# Mutations in a nanobody designed against an HPr family phosphocarrier protein

The target was an HPr family phosphocarrier protein from Lachnospiraceae.

Target sequence: MKKRPKSRKDAENMISLPLKFDEVESVEEFVNMVKRLDYDVDVKIGQCVFDAKSLMSVLMIAGNPDAVVEAHTNDIEAFKKKFKDYLQ

Starting nanobody, numbered sequentially along its chain: EVQLVESGGGLVQPGGSLRLSCAASGFTVNKAVMSWVRQAPGKGLEWVATIFGKRGTIDYVDSVKGRFTISRDNAKKSLYLQMNSLRAEDTAVYYCAKLDLKGVLELSRGQGTLVTVSS

This is the structural model for those sequences.
């Protein structure tokens, strides 16, 4: 019998990855790539959550070292591969 | 050295229009990410509009969509904000900004131009 703890199971259904932009001009390409996804993506600083499909929202957080991206997908490896240039 | 000088602010009645200008120097305007931001009395900075890099992609905060238009003239090294259908809540000091990753901490902006919307 294989039961996962509820907290561990919840963590496996959500990915939060540290965001990195080398320059502010990269934000446009990142957001365009996110807009093509068929699932939701959020950017977060602490408790503040923003839609990663919004250029203005991502721009506001792009220089913050605490910013993370949260992709609402079960295919974490596909997301990581596609977005590797924006992840720490 | 980056220099930004805003102008065109003033007193206007609700429903009126103003055109803000920003003279820019010290960087390549047509490749930069540039924004208008504003600060209402007693409040923090609010991003209003951004024009991105060489492609010129534009985005606005929802509260000004359909009323404000950002544009730039690369030959004149200038950024503009056409503001139509002005409302009292648009009252603020407006700043032209060149963005980089340090912009959250050290925003490259001018001295600002005051827009007052009042009956």
């Amino acid at each position: 019998m294989k039961k996962r703890p509820k907290s561990r199971k919840d963590a496996e259904n959500m990915i939060s990855l540290p965001l990195k932009f080398d320059e502010v001009e990269s934000v446009e390409e990142f957001v365009n790539m996110v807009k093509r996804l068929d699932y939701d993506v959020d950017v977060k600083i602490g408790q503040c959550v923003f839609d990663a499909k919004s250029l203005m929202s991502v721009l506001m957080i792009a220089g913050n070292p605490d910013a993370v991206v949260e992709a609402h997908t079960n295919d974490i490896e596909a997301f990581k591969k596609k977005f590797k240039d924006y992840l720490q | 050295e980056v220099q930004l000088v805003e102008s065109g602010g003033g007193l206007v009645q609700p429903g009126g229009s103003l055109r803000l200008s920003c003279a820019a120097s010290g960087f390549t305007v047509n490749k930069a990410v540039m924004s208008w931001v504003r600060q209402a009395p007693g409040k923090g900075l609010e991003w209003v509009a951004t024009i991105f890099g060489k492609r010129g992609t534009i985005d606005y905060v929802d509260s000004v969509k359909g009323r404000f238009t950002i544009s730039r003239d690369n030959a004149k090294k200038s950024l503009y904000l056409q503001m139509n259908s002005l409302r009292a809540e648009d009252t603020a000091v407006y700043y032209c900004a060149k963005l980089d990753l340090k912009g959250v901490l050290e925003l490259s902006r001018g001295q600002g131009t005051l827009v007052t919307v009042s009956s």

All structures and effects on binding described here were computed by a structure prediction model, and none was measured in a laboratory.

## The CDRs around target V24 and E28

Trial 1 introduced K54L in CDR2, replacing a lysine that had no consistent contact with the target. Predicted binding was essentially unchanged, and the starting design remained the incumbent. The leucine only grazed target E28, suggesting that neither side chain contributed much in this setting.

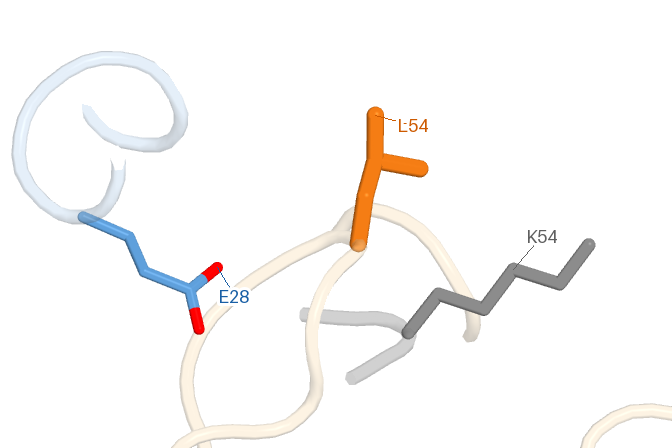
K54L beside target E28, with the old side chain in gray, the new one in orange and the target in blue. In every panel, a dashed line is a polar contact in that particular model; a bond that most other predictions lack is treated as absent in the text.

In trial 2, V33K replaced a CDR1 valine that rested against target V24 and E25. The variant had weaker predicted binding and was set aside. It could not be placed reliably on the target, so its contacts were unknown. Although target E25 offered an opposite charge, a long, charged lysine probably fitted poorly beside nonpolar V24.

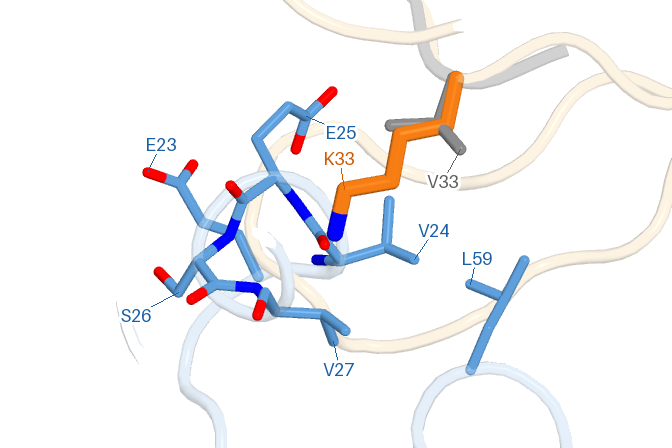
V33K superimposed on the incumbent's pose, near target V24, E25 and L59.

Trial 3 tested L99D in CDR3, where the leucine lay against target L59. Predicted binding weakened, and the leucine was retained. No dependable complex emerged, but aspartate would be expected to give up a hydrophobic contact and to pay a penalty for shedding water beside a nonpolar side chain.

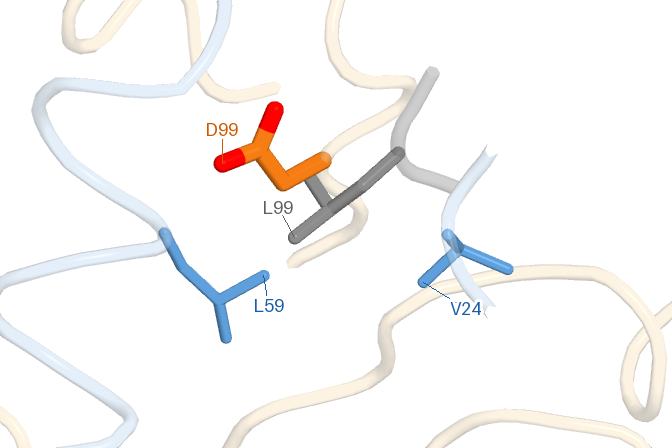
L99D with target V24 and L59.

Trial 4 combined T57R/L101R. Binder T57 hydrogen-bonded to target E28 and touched E28 and L55, while binder L101 nestled among target F21, E23, V24 and A62. The pair gave weaker predicted binding and was dropped. Its binding geometry was unresolved. Either arginine could have been too large for its site, and the one at position 101 also brought charge to a mostly nonpolar patch.

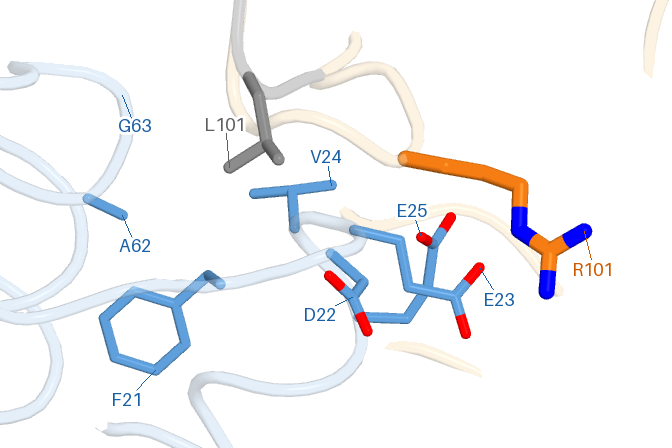
L101R overlaid on the incumbent's pose, among target residues including F21, E23, V24 and A62.

## CDR2 and neighboring CDR1

The mutations in trial 5 were T50E/R55T. Binder T50 contacted target L59, and binder R55 lay along target E28 while forming a salt bridge with E29. Binding was predicted to be weaker, so neither was kept. The model settled on no clear arrangement. Placing a carboxylate beside leucine and removing a long, positive side chain from an acidic surface were both plausible costs.

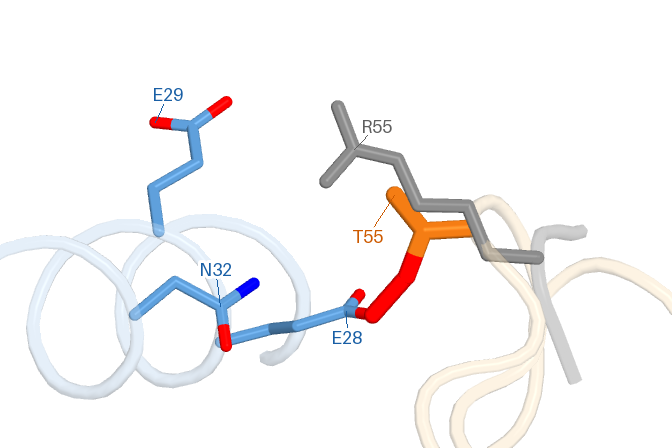
R55T with target E28, E29 and N32.

Trial 6 reversed a charge with D59R. The aspartate sat against target L55 and M56 and hydrogen-bonded to the M56 backbone. Predicted binding was weaker than for the incumbent, which stayed in place. The arginine's contacts could not be established, but it is much longer than aspartate and its side chain cannot accept a hydrogen bond from a backbone amide, which may explain the loss.

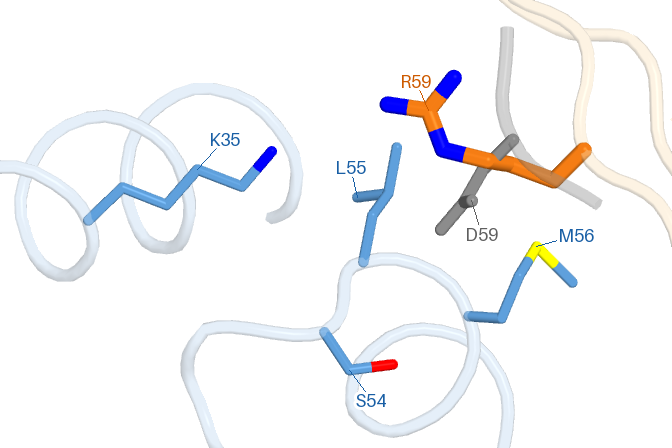
D59R with target K35, S54, L55 and M56.

In trial 7, F52Y/T57S altered two CDR2 residues. The phenylalanine pressed against target V27, E28, L55 and L59, and the threonine touched target L55 and hydrogen-bonded to E28. The result was weaker predicted binding, and the variant was discarded. With no trustworthy structure, the cause remained open: the added hydroxyl may have crowded position 52, or the missing methyl may have loosened position 57.

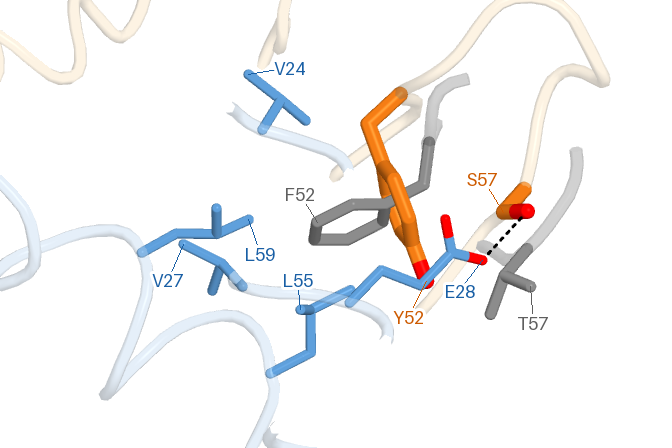
F52Y/T57S with target V24, V27, E28, L55 and L59.

Trial 8 made T28D/I58A, in CDR1 and CDR2 respectively, at residues with no persistent target contact. Predicted binding came out weaker, leaving the incumbent unchanged. The variant's placement was uncertain, and the original contacts did not explain the result. An indirect effect on loop shape was possible.

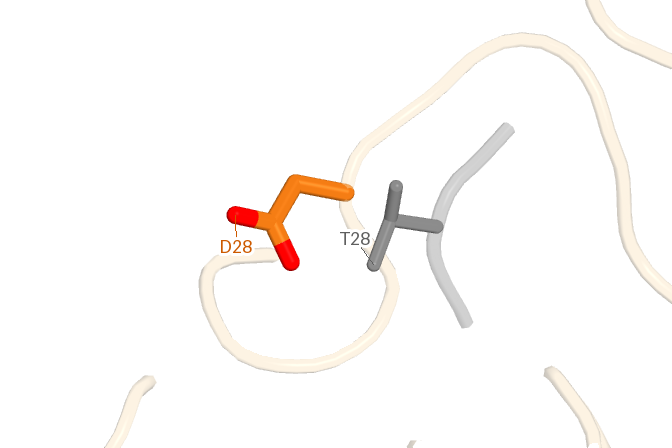
T28D, with no target residue near enough to be drawn.

Trial 9 paired K31Q/D59S. Binder K31 in CDR1 only brushed target E25, whereas binder D59 engaged target L55 and M56, including the M56 backbone. This variant was predicted to bind more weakly and was not retained. It yielded no reliable contacts. Serine may have been too short to replace the aspartate, although losing a positive charge near target E25 could also have mattered.

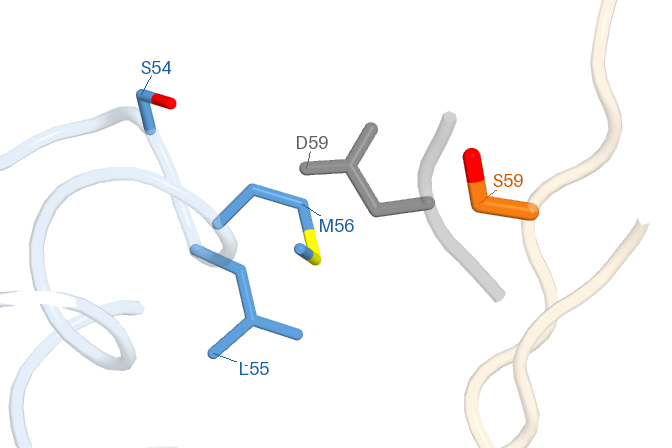
D59S with target S54, L55 and M56.

Trial 10 examined S35K/T57E. Binder S35 in CDR1 made glancing contact with target L59, and binder T57 lay against target L55 and E28, hydrogen-bonding to the latter. Weaker predicted binding left the starting design as the incumbent. The complex was poorly defined, but the glutamate would probably repel target E28, and the lysine would bring charge close to target L59.

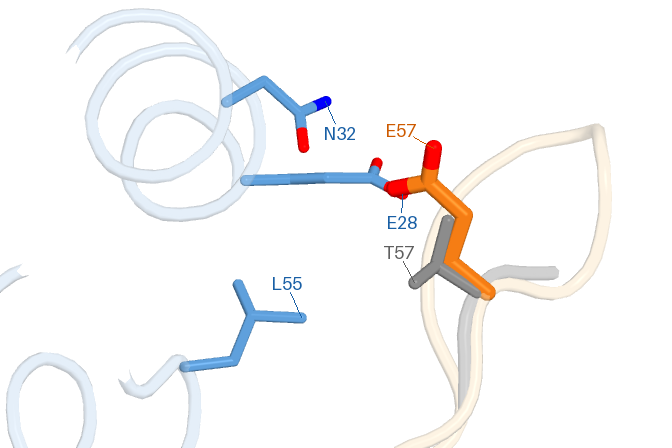
T57E superimposed on the incumbent's pose, with target E28, N32 and L55.

## The CDR2 turn and CDR3

Trial 11 introduced R55Q/V104P. The arginine contacted target E28 and formed a salt bridge with E29, while the CDR3 valine had no regular partner on the target. Predicted binding was stronger, and this variant became the incumbent.

Binder Q55 still lay against target E28, now bonded to it through the binder backbone, and also hydrogen-bonded to target N32. Binder P104 just reached target G63. Elsewhere, binder T57 gained a hydrogen bond to target N32, and target L59 exchanged its contact with binder T50 for one with binder L105. The new hydrogen bonds may have outweighed the lost salt bridge, though the proline could also have helped by stiffening CDR3.

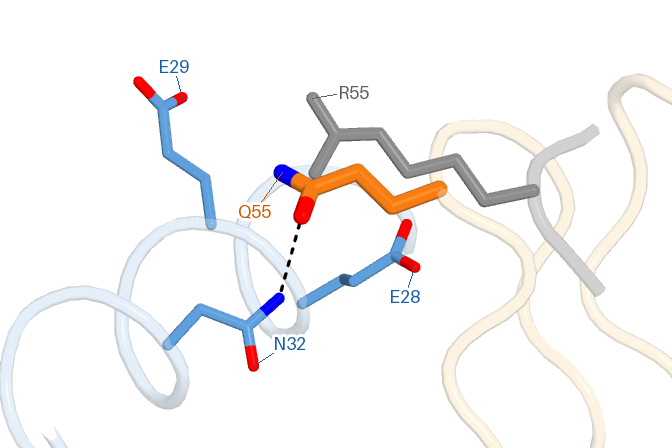
R55Q with target E28, E29 and N32.

Trial 12 added G53S/D100T to that design. The CDR2 glycine lightly touched target E28, and the CDR3 aspartate skimmed target V24. Predicted binding strengthened, and both mutations were carried forward into a new incumbent. The new side chains remained peripheral, with the serine near target E25 and E28 and the threonine near target V24, but binder K54 gained a salt bridge to target E23. A small loop adjustment or less negative charge facing an acidic surface could have been responsible; the mutations were not tested separately.

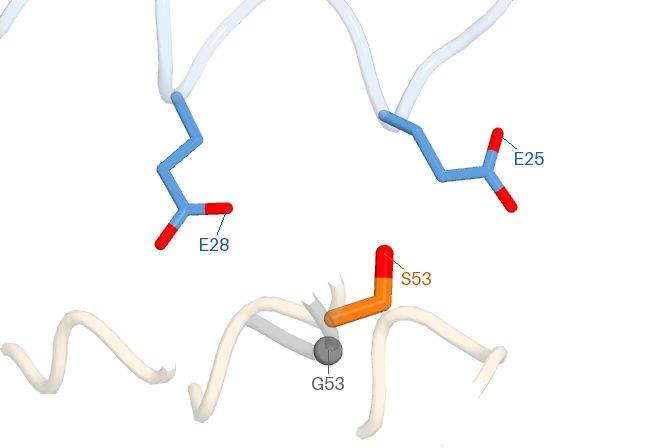
G53S with target E25 and E28.

In trial 13, F52Y/G56Y placed two tyrosines in CDR2. Binder F52 contacted target V27, E28, L55 and L59, and the backbone of binder G56 hydrogen-bonded to target E28. Predicted binding was far weaker, and the incumbent was kept. No credible bound arrangement was found. Glycine permits backbone angles that other residues adopt poorly, so its loss may have distorted the turn, possibly alongside crowding at position 52.

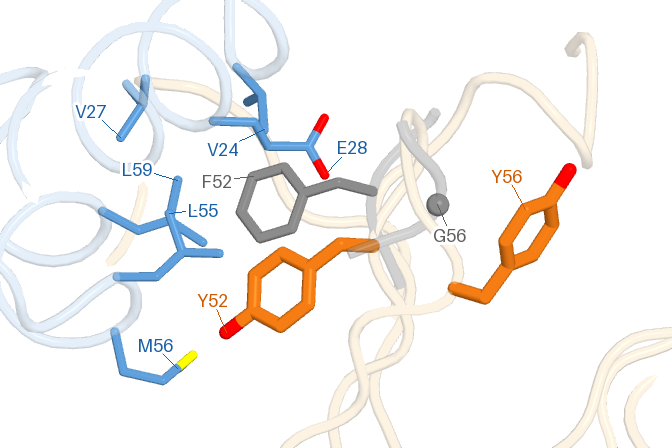
F52Y/G56Y with target V24, V27, E28, L55, M56 and L59.

Trial 14 tested D59L/L101I. In the incumbent, the aspartate rested on target L55 and M56 without its earlier hydrogen bond, and the leucine met target F21, E23, V24 and A62. Predicted binding stayed about the same, so the mutations were not adopted.

Both new side chains preserved those contacts, and the isoleucine also reached target G63. Binder L99 and L105 gained contact with target V24, while binder F52, K54 and T57 lost their respective interactions with target V27, E23 and N32. Both sites appeared to tolerate side chains of similar size, although gains and losses may have cancelled.

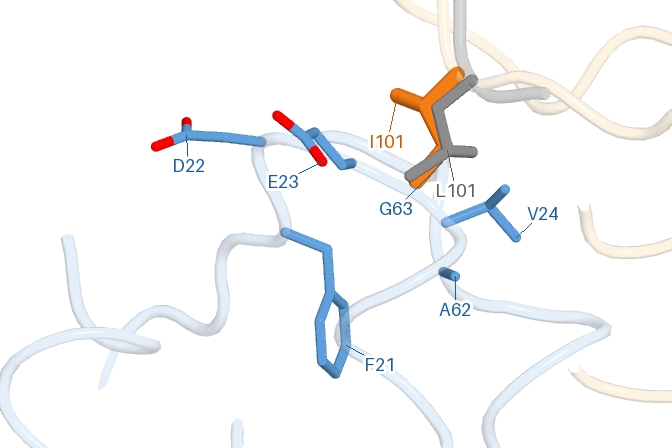
L101I with target F21, D22, E23, V24, A62 and G63.

## CDR2 opposite target E28

Trial 15 combined F52Y/Q55G. The phenylalanine lay among target V27, E28, L55 and L59, while the glutamine hydrogen-bonded to target N32 and, through its backbone, to E28. The variant showed much weaker predicted binding and was rejected. Its contacts could not be assigned. Glycine would remove the side chain reaching toward target N32 and might loosen the turn, but the tyrosine's share of the loss was unknown.

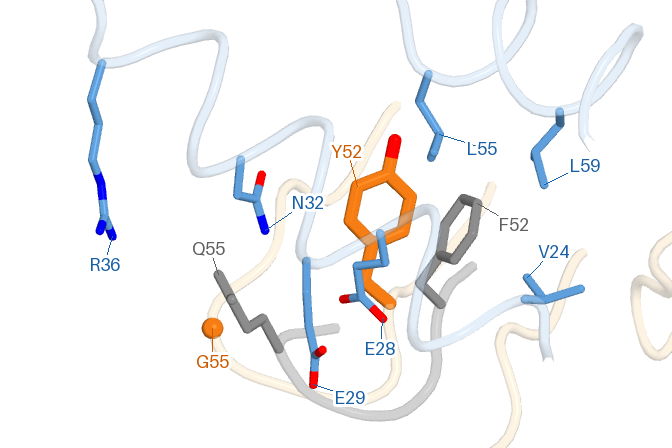
F52Y/Q55G with target residues including E28, N32, L55 and L59.

Trial 16 made the single mutation Q55N, shortening by one methylene the residue that lay along target E28 and hydrogen-bonded to E28 and N32. Predicted binding became far weaker, and glutamine stayed. The model gave no dependable placement. Because the amide was preserved, reach probably mattered, although asparagine's different backbone preferences could also have altered the turn.

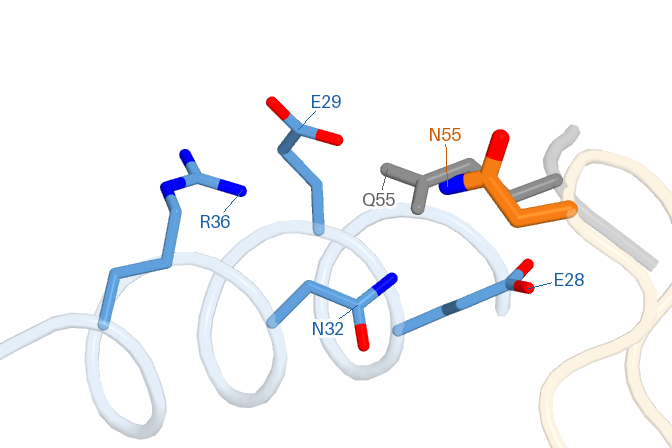
Q55N with target E28, E29, N32 and R36.

Trial 17 applied K54L to the incumbent, in which the lysine now formed a salt bridge with target E23, touched E25 and made a backbone hydrogen bond to E28. Binding was predicted to be much weaker, and the lysine was kept. No well-defined complex resulted. The same mutation had been neutral in trial 1, suggesting that leucine became disruptive once this part of the loop was engaged with the acidic surface.

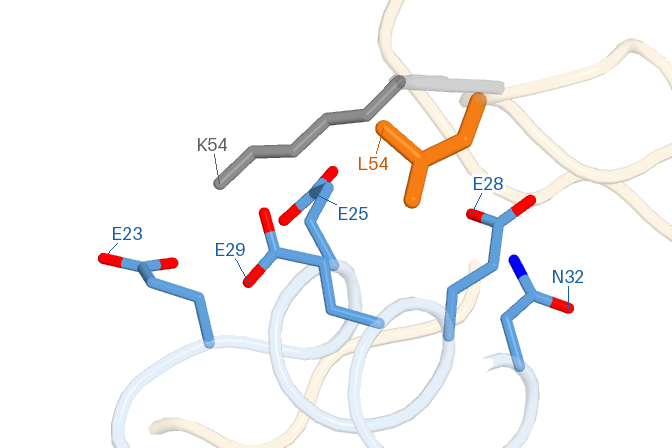
K54L with target E23, E25, E28, E29 and N32.

In trial 18, F52A removed the aromatic ring that contacted target V27, E28, L55 and L59. Predicted binding was far stronger, and the variant became the incumbent.

The alanine touched only target E28, but binder V33 and T50 gained contact with target L59, and binder D59 gained a hydrogen bond to target S54. Binder L105 lost its contact with target L59, and binder K54 lost its salt bridge to target E23, which therefore seemed dispensable here. Despite its own contacts, the ring may have kept neighboring residues from settling onto the target. This reading also fitted the weaker predicted binding of every F52Y variant, although each carried a second mutation.

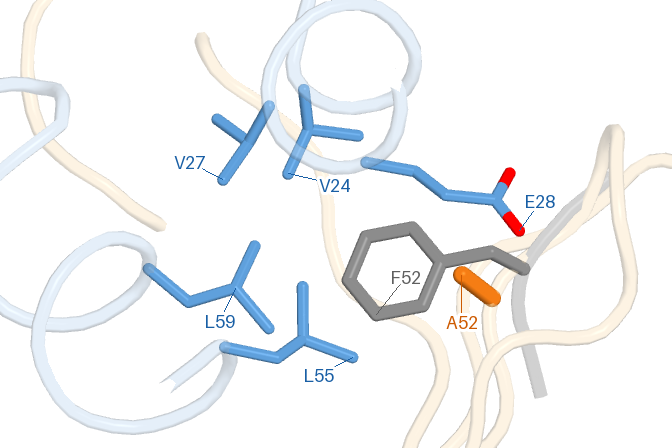
F52A with target V24, V27, E28, L55 and L59.

## The interface as a whole

The best design overall carried F52A/G53S/R55Q/D100T/V104P. Its predicted binding was far stronger than that of the starting design, and its interface was modelled with confidence.

Final sequence: EVQLVESGGGLVQPGGSLRLSCAASGFTVNKAVMSWVRQAPGKGLEWVATIASKQGTIDYVDSVKGRFTISRDNAKKSLYLQMNSLRAEDTAVYYCAKLTLKGPLELSRGQGTLVTVSS

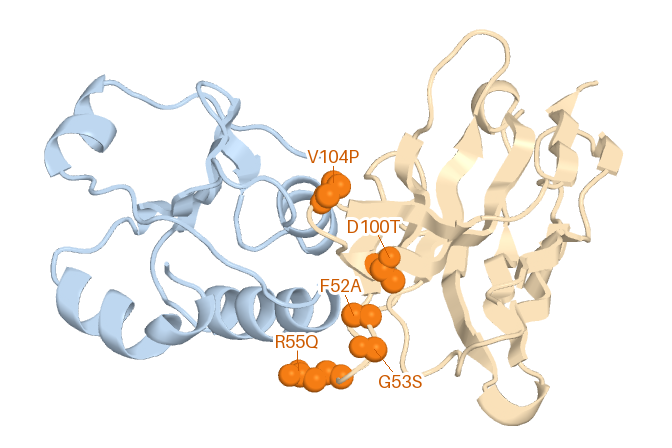
The final complex, with the target in pale blue, the binder in pale orange and the side chains that differ from the start as orange spheres.

The predictions favored a CDR2 turn that hydrogen-bonded to target E28 and N32. The backbone of binder residues 54 to 57 engaged E28, binder T57 added a side-chain bond to it, and binder Q55 and T57 reached N32. Single mutations supported a small residue at binder position 52, lysine over leucine at 54 once the turn was engaged, and glutamine over the shorter asparagine at 55. Support for keeping binder G56 and T57 came only from paired mutations.

The predictions also favored nonpolar cover for the adjoining surface: binder V33, T50 and L99 on target L59, binder V33 and L101 on target V24, and framework W47, which was never varied, on target M56 and M60. In a paired trial, binder position 101 tolerated isoleucine and position 59 tolerated leucine, though the retained aspartate hydrogen-bonded to target S54 and the backbone of L55 and M56.

The predictions disfavored new charges at these close contacts, even positive ones near the target's acidic residues, as well as variants that added bulk at binder position 52 or 56. The preferred binder paired a compact, polar turn at target E28 and N32 with modestly sized hydrophobic side chains over target V24 and L59.